# Mutations in a minibinder against RecX

The target was the regulatory protein RecX from Thermotoga maritima.

Target sequence: MDYYQWRKKNRGKKRNLQAKKPLNYALRLLKYRVRFEDELRERLKKQGFADEEVESTITTLKKQGYLDDEKAAYLFALDEMRLKLFGPRVVKMKLKSLGVDEEIIERAIEKALEEIDFHEELKRLKGRFKDRWELRDYLYRRGFDSSLIEEILNKIDGGEE

Starting binder: QGLGEDDESILLVIIMAMLENPETKKRAKLAAFFFAEDDLTLSEVEAVVKAGLKIFEKNEKYKKLIKKLLKKVRKLKKEEAQ

Predicted complex (target, then binder):
């Protein structure tokens, strides 16, 4: 059973992890993916933990290095752009929906864009599309803006045609 | 989900349009959250796609794409129920 099928099967259940301590509940959530401070705070509150316990847990996880929104947003952006081929607008939407601060989002996307060679990541897609217009439209729908699309397409033309 | 990258792209266009519309913004925030978690159900996808038909009713290109996606989602829901 792959991860997607497992997650789909289990989504309909209440996510009642029934941990007595908020730290144990938080650590279980962190086991599956990076989490953001505000996202985790909201999940702990929904479980019914007292505000003092929630804030103490957040502080502990930050001290232990399990919560770092700056680093988590950067790693999230890298994975989304490199592995899932999402552009900055979609990554920003996702991070914003997860409660990440706007300034952190902007820095994370900027840093991720510096690390990714989209020419290499998107090279294989040229054969998949009929022409440059179809590829441009695909990239736009994936969240790439016009200037980034032109930069990518110019590098592909210089290297692959 | 049984949905491909092209299906995701259309779904994203709809979610982002819903986020810009005050009447659908609240539903769109929930959809964006579950999408960010890779956790949309087929029923949630169908609801988003149906909202997309209304939003893009005057855009023939997206109207065709969205209708195609809606048929695919409904077929997958029927297969899942069996």
């Amino acid at each position: 059973m792959d991860y997607y099928q497992w997650r789909k099967k289990n989504r309909g259940k209440k996510r009642n992890l029934q941990a007595k301590k908020p730290l144990n509940y938080a650590l279980r959530l962190l086991k599956y993916r990076v989490r953001f401070e505000d996202e985790l705070r909201e999940r702990l509150k929904k479980q019914g933990f007292a505000d003092e316990e929630v804030e103490s847990t957040i502080t502990t996880l930050k001290k232990q290095g399990y919560l770092d929104d700056e680093k988590a947003a950067y790693l999230f952006a890298l994975d989304e752009m490199r592995l899932k081929l999402f552009g900055p607008r979609v990554v920003k939407m996702k991070l914003k929906s997860l409660g990440v601060d706007e300034e952190i989002i902007e820095r994370a996307i900027e840093k991720a864009l510096e690390e990714i060679d989209f020419h290499e990541e998107l090279k294989r897609l040229k054969g998949r599309f009929k022409d440059r217009w179809e590829l441009r439209d695909y990239l736009y729908r994936r969240g790439f803006d016009s200037s980034l699309i032109e930069e990518i397409l110019n590098k592909i033309d210089g290297g692959e045609e | 989900q049984g949905l491909g990258e092209d299906d995701e792209s259309i779904l994203l266009v709809i979610i982002m349009a819903m986020l810009e519309n005050p009447e659908t913004k609240k539903r769109a925030k929930l959809a964006a959250f579950f999408f960010a978690e890779d956790d949309l159900t087929l029923s949630e996808v169908e609801a988003v796609v149906k909202a997309g038909l209304k939003i893009f009713e005057k855009n023939e290109k997206y109207k065709k794409l969205i209708k195609k996606l809606l048929k695919k989602v409904r077929k997958l829901k029927k297969e899942e129920a069996q």

Every structure and effect on binding described here was predicted computationally, not measured.

## F35E, D38W and T41Q

The first candidate combined F35E in helix 2 with D38W and T41Q in the following loop, and was predicted to be neutral. Neither it nor the starting binder could be placed reliably on RecX, so no contacts could be compared. The starting binder remained the working design.

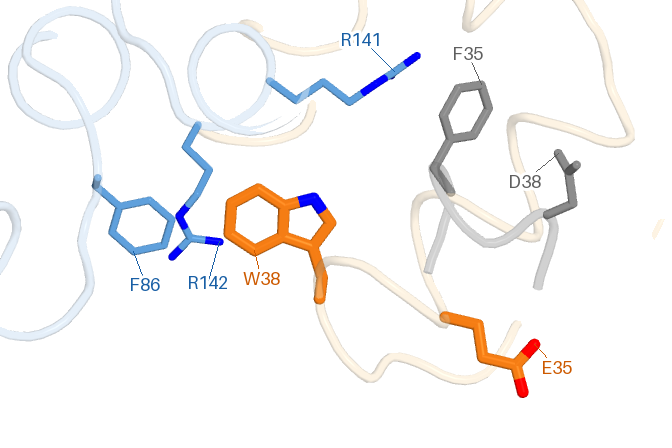
D38W and F35E near target Phe86, Arg141 and Arg142, with the old binder overlaid on the new pose (old side chains gray, new ones orange, target residues blue). Each close-up shows one of several predicted models, with close polar atoms joined by dashes; the discussion ignores those that don't recur across predictions.

## E20D and F33R

With E20D in helix 1 and F33R in helix 2, the candidate outperformed the starting binder in silico. The new Arg33 formed a salt bridge with target Asp38 and rested against target Ser97, while binder Asp20 found no consistent partner. A positive side chain beside an acidic patch plausibly helped settle the binder, although the mutations were not tested separately. Both were kept.

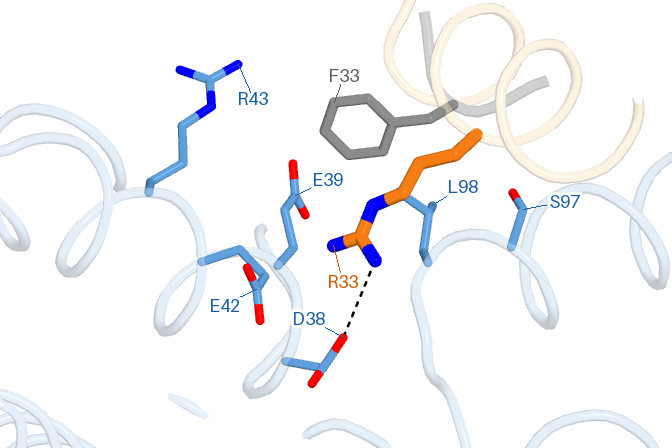
F33R with target Asp38, Glu39, Glu42 and Ser97.

## E5P, L12A and A47E

Together, E5P and L12A in helix 1 and A47E in helix 3 were predicted to be strongly beneficial, and all were carried forward. Pro5 gave up the glutamate's salt bridge to target Arg128 and hydrogen bond to Tyr138, but retained a backbone hydrogen bond to Arg142. The smaller Ala12 lost target Phe86 and stayed against Val90, while binder Glu47 made no lasting contact.

Elsewhere, binder Ile15 and Phe35 gained contact with target Met93, and binder Ser9 hydrogen-bonded to target Arg141. The helices may have seated more snugly, but no single mutation could be credited.

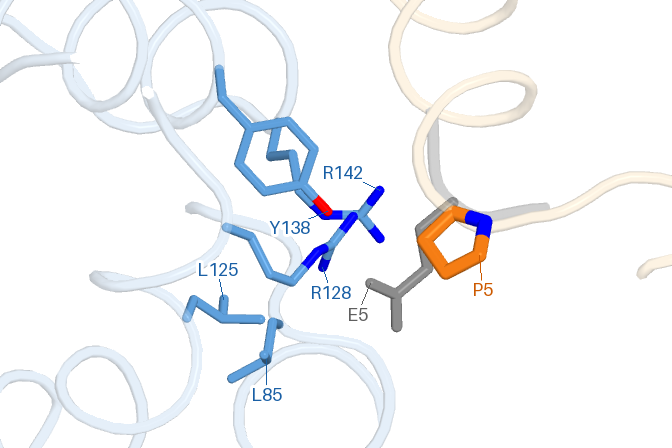
E5P with target Arg128, Tyr138 and Arg142.

## E8W and M16F

The helix 1 pair E8W and M16F underperformed in silico and was dropped. Trp8 exchanged a salt bridge with target Arg142 for contact with Tyr3. Phe16 met the same target residues as the methionine (Arg89, Val90 and Met93), yet binder Ala12 lost target Val90, and binder Asp6 switched from target Arg128 to Arg141. The bulky rings may have displaced the helix.

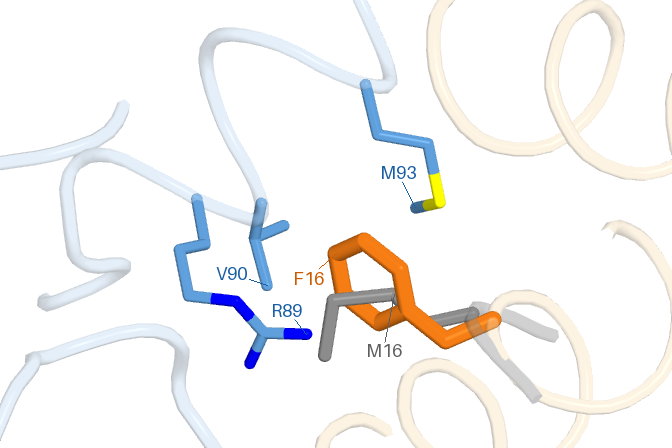
M16F with target Arg89, Val90 and Met93.

## E8A and E37L

A slight benefit was predicted for E8A in helix 1 with E37L in helix 2, and this became the working design. Ala8 lost the salt bridge to target Arg142 and only grazed Phe86. Binder Leu37 preserved contact with target Leu98 while removing a negative charge near Glu39, which probably eased repulsion. Binder Arg33 also gained a salt bridge to target Glu42 and a hydrogen bond to the Ser97 backbone.

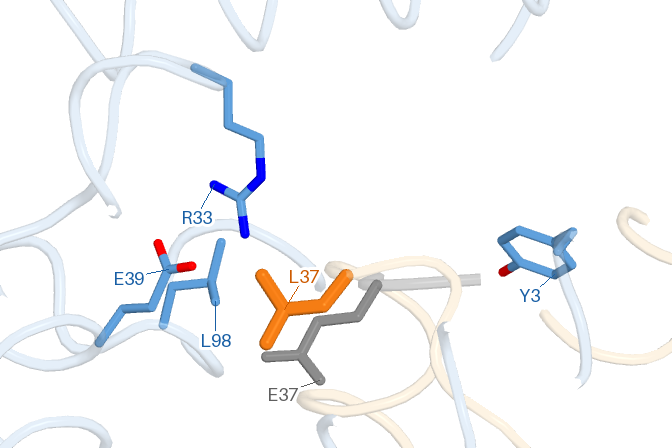
E37L with target Glu39 and Leu98.

## S9D and D38K

Combining S9D in helix 1 with the loop mutation D38K was predicted to be strongly deleterious, so the candidate was discarded. Ser9 had lain against target Arg141 and Arg142, whereas the aspartate contacted Tyr138 and formed a salt bridge with Arg141. Binder position 38, previously without a stable partner, now put a lysine against target Lys84. Repulsion between those positive charges was a plausible cause, though the pairing left this unproven.

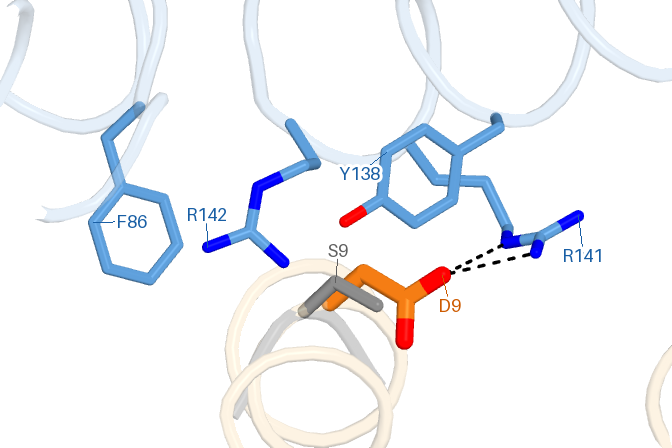
S9D with target Tyr138, Arg141 and Arg142.

## R33N and L65E

The candidate carrying R33N in helix 2 and L65E in helix 4 underperformed in silico and was not kept. The short, neutral Asn33 still hydrogen-bonded to target Ser97, but lost the salt bridges to target Asp38 and Glu42. Binder Glu65 formed a salt bridge with target Arg141, which the leucine had only brushed. That gain apparently could not offset the losses, which included the bridge from binder Asp6 to target Arg128.

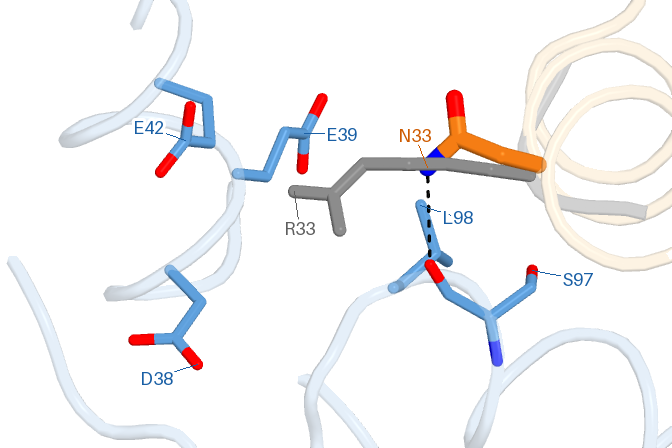
R33N with target Asp38, Glu42 and Ser97.

## R33E and L40W

R33E in helix 2 and L40W in the loop were jointly predicted to be deleterious, leaving the working design unchanged. Glu33 lost the arginine's salt bridges and made only glancing contact with target Ser97 and Leu98. Binder Trp40 added a backbone hydrogen bond to target Arg7. As with asparagine, the result suggested that the acidic patch preferred a positive partner at binder position 33.

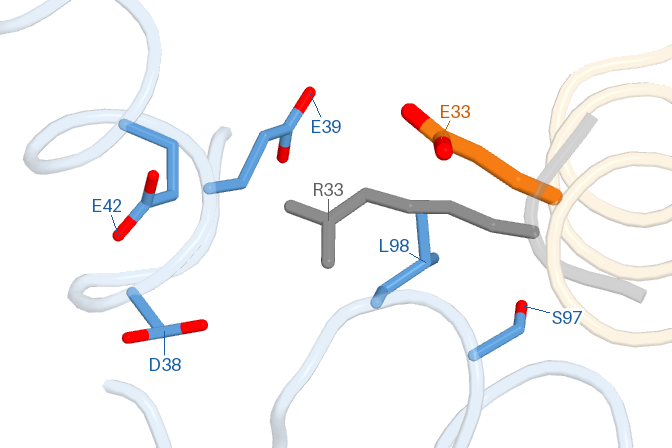
R33E with target Asp38, Glu42, Ser97 and Leu98.

## S9D, N21R and L30K

This candidate joined S9D in helix 1 to N21R in a loop and L30K in helix 2, and it underperformed in silico. Binder Asp9 touched target Arg142 without bridging to Arg141, and binder Pro5, Asp6 and Met16 lost their links to target Arg142, Arg128 and Arg89, respectively. Binder positions 21 and 30 had no regular target partners before or after, so the source of the disturbance was unclear. The set was dropped.

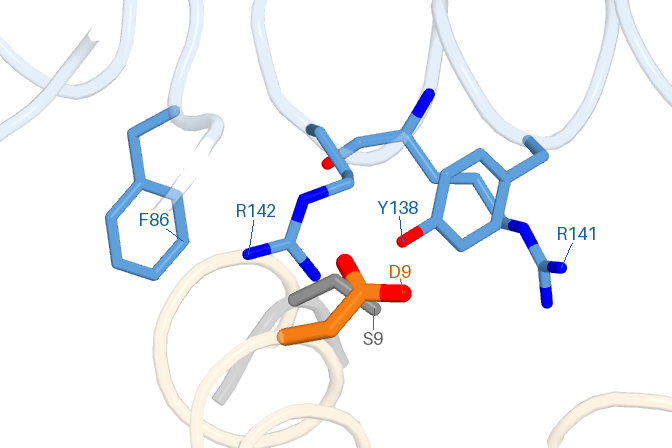
S9D with target Phe86, Tyr138, Arg141 and Arg142.

## D6E and L37I

D6E in helix 1 and L37I in helix 2 were predicted to be deleterious as a pair and were set aside. Binder Asp6 had bridged to target Arg128 and hydrogen-bonded to Tyr138, but the longer glutamate leaned on Tyr138 and paired with Arg141 instead. Binder Ile37 scarcely reached target Leu98, and binder Arg33 lost its bridge to target Glu42. Since charge and hydrophobic character were conserved, side-chain length or branching probably mattered.

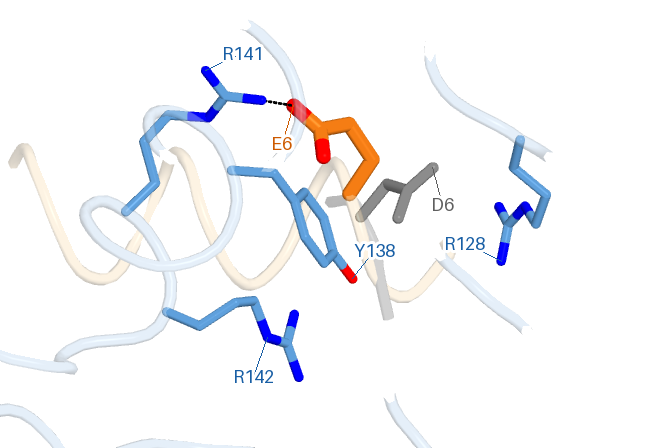
D6E with target Arg128, Tyr138 and Arg141.

## A36F and D39L

With A36F in helix 2 and D39L in the loop, the candidate underperformed by a wide margin in silico and was rejected. It no longer had a dependable position on RecX. Binder Ala36 had nestled against target Lys94 and Leu98, while binder Asp39 had no persistent contact. A phenyl ring may not have fitted where a methyl group sat, although the loop mutation could also have contributed.

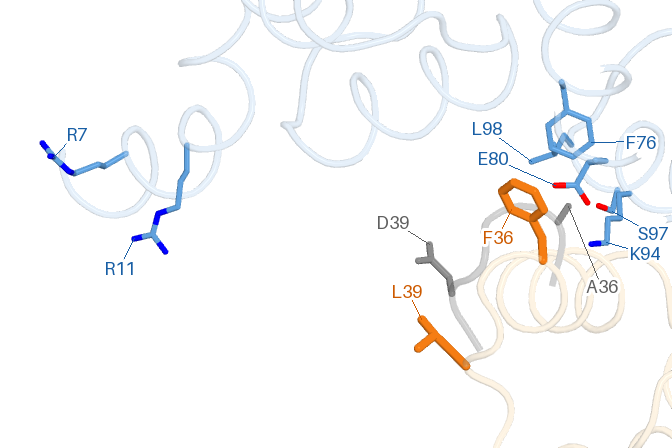
A36F and D39L with target residues including Phe76, Lys94 and Leu98.

## S9D and K26E

Pairing S9D in helix 1 with K26E in helix 2 was predicted to be beneficial, and both entered the working design. Asp9 kept the serine's contacts with target Arg141 and Arg142 and added a salt bridge to Arg141, as suits a carboxylate beside a basic patch. Binder position 26 did not engage the target in either form. S9D had also appeared in candidates that underperformed, so the accompanying mutations seemed to shape the outcome.

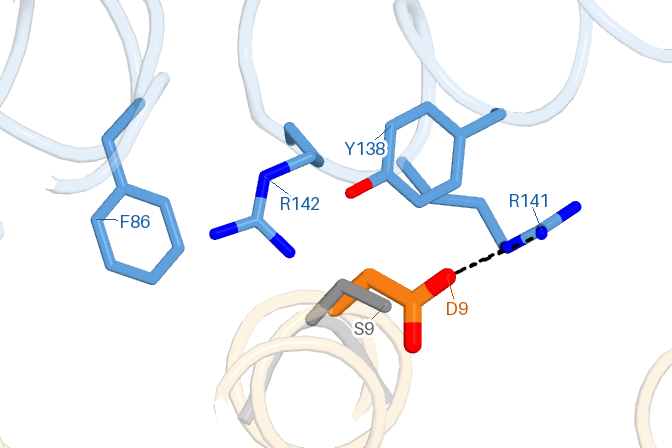
S9D beside target Tyr138, Arg141 and Arg142.

## D38R and K67E

The loop mutation D38R, together with K67E in helix 4, underperformed in silico and was not adopted. By now, binder Asp38 formed a salt bridge with target Lys84. Arginine reached target Asp2 and Tyr4, but placed a like charge beside Lys84, as lysine had earlier. Binder position 67 had no stable contact either way, making the charge reversal at 38 the likelier explanation.

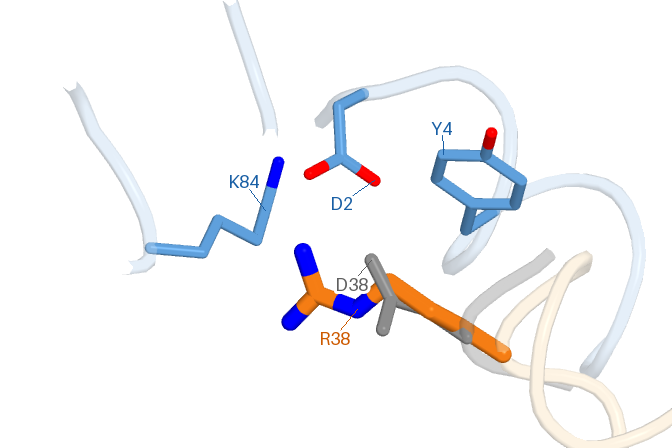
D38R with target Asp2, Tyr4 and Lys84.

## G4R and A51E

G4R, in the loop before helix 1, and A51E, in helix 3, gave a candidate that outperformed the working design in silico and replaced it. Neither position held a target contact before or after, so any effect was presumably indirect. Binder Pro5 gained contact with target Lys84, and binder Asp6 exchanged its earlier hydrogen bond to target Tyr138 for backbone hydrogen bonds to Tyr138 and Arg142.

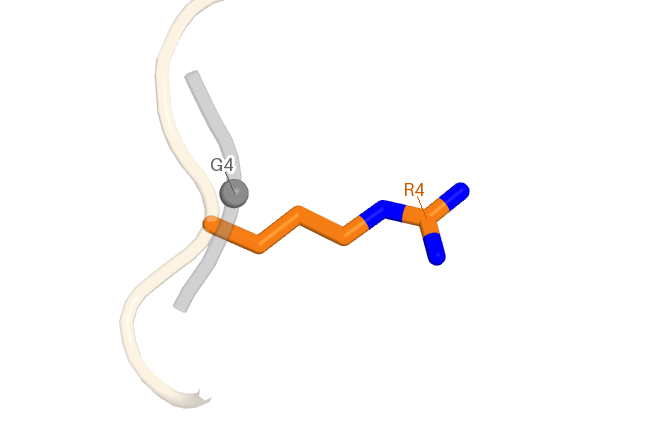
G4R, with no target residue near enough to be drawn.

## P5K and L37V

A strongly deleterious effect was predicted for P5K in helix 1 with L37V in helix 2, and neither was retained. The binder's placement became uncertain. Pro5 had rested on target Lys84, where a lysine might be repelled, and valine may have been too short to replace binder Leu37 against target Leu98. These possibilities could not be separated.

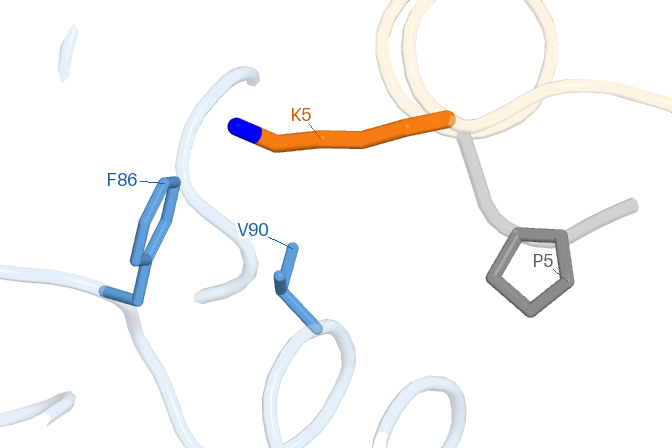
P5K with target Phe86 and Val90, the old binder overlaid on the new pose.

## The final design

The best design overall carried G4R, E5P, E8A, S9D, L12A, E20D, K26E, F33R, E37L, A47E and A51E. It far outperformed the starting binder in silico, with a confidently predicted interface.

Final sequence: QGLRPDDADILAVIIMAMLDNPETKERAKLAARFFALDDLTLSEVEEVVKEGLKIFEKNEKYKKLIKKLLKKVRKLKKEEAQ

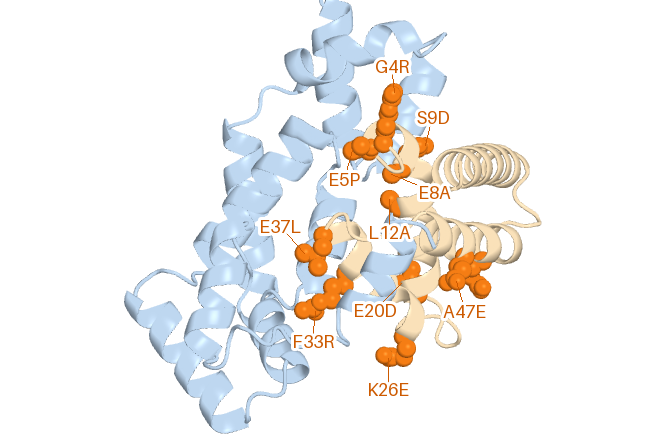
The final complex, with RecX pale blue, the binder pale orange and side chains that differ from the start as orange spheres.

## What the predictions favored

The predictions favored a nonpolar center flanked by complementary charges. Binder Ala12, Ile15, Met16, Leu19 and Phe35 covered the target surface around Phe86, Val90 and Met93, while a small Ala36 and a leucine at 37 met target Leu98.

Short acidic side chains suited the basic patch, with binder Asp6 pairing with target Arg124 and Arg128, and binder Asp9 with target Arg141. Binder Pro5 made a backbone hydrogen bond nearby. Binder Arg33 supplied a long, positive side chain for target Asp38 and Glu42, and the binder's own Asp38 matched target Lys84. From helix 4, Lys61 bridged to target Asp137, while binder Tyr62 and Leu65 lay against target Arg141.

Because mutations came in groups, individual preferences remained inferences. The predictions argued against losing the positive charge at binder position 33, adding one at 5 or 38, placing large aromatics at 8, 16 or 36, lengthening Asp6, or replacing Leu37 with a beta-branched residue.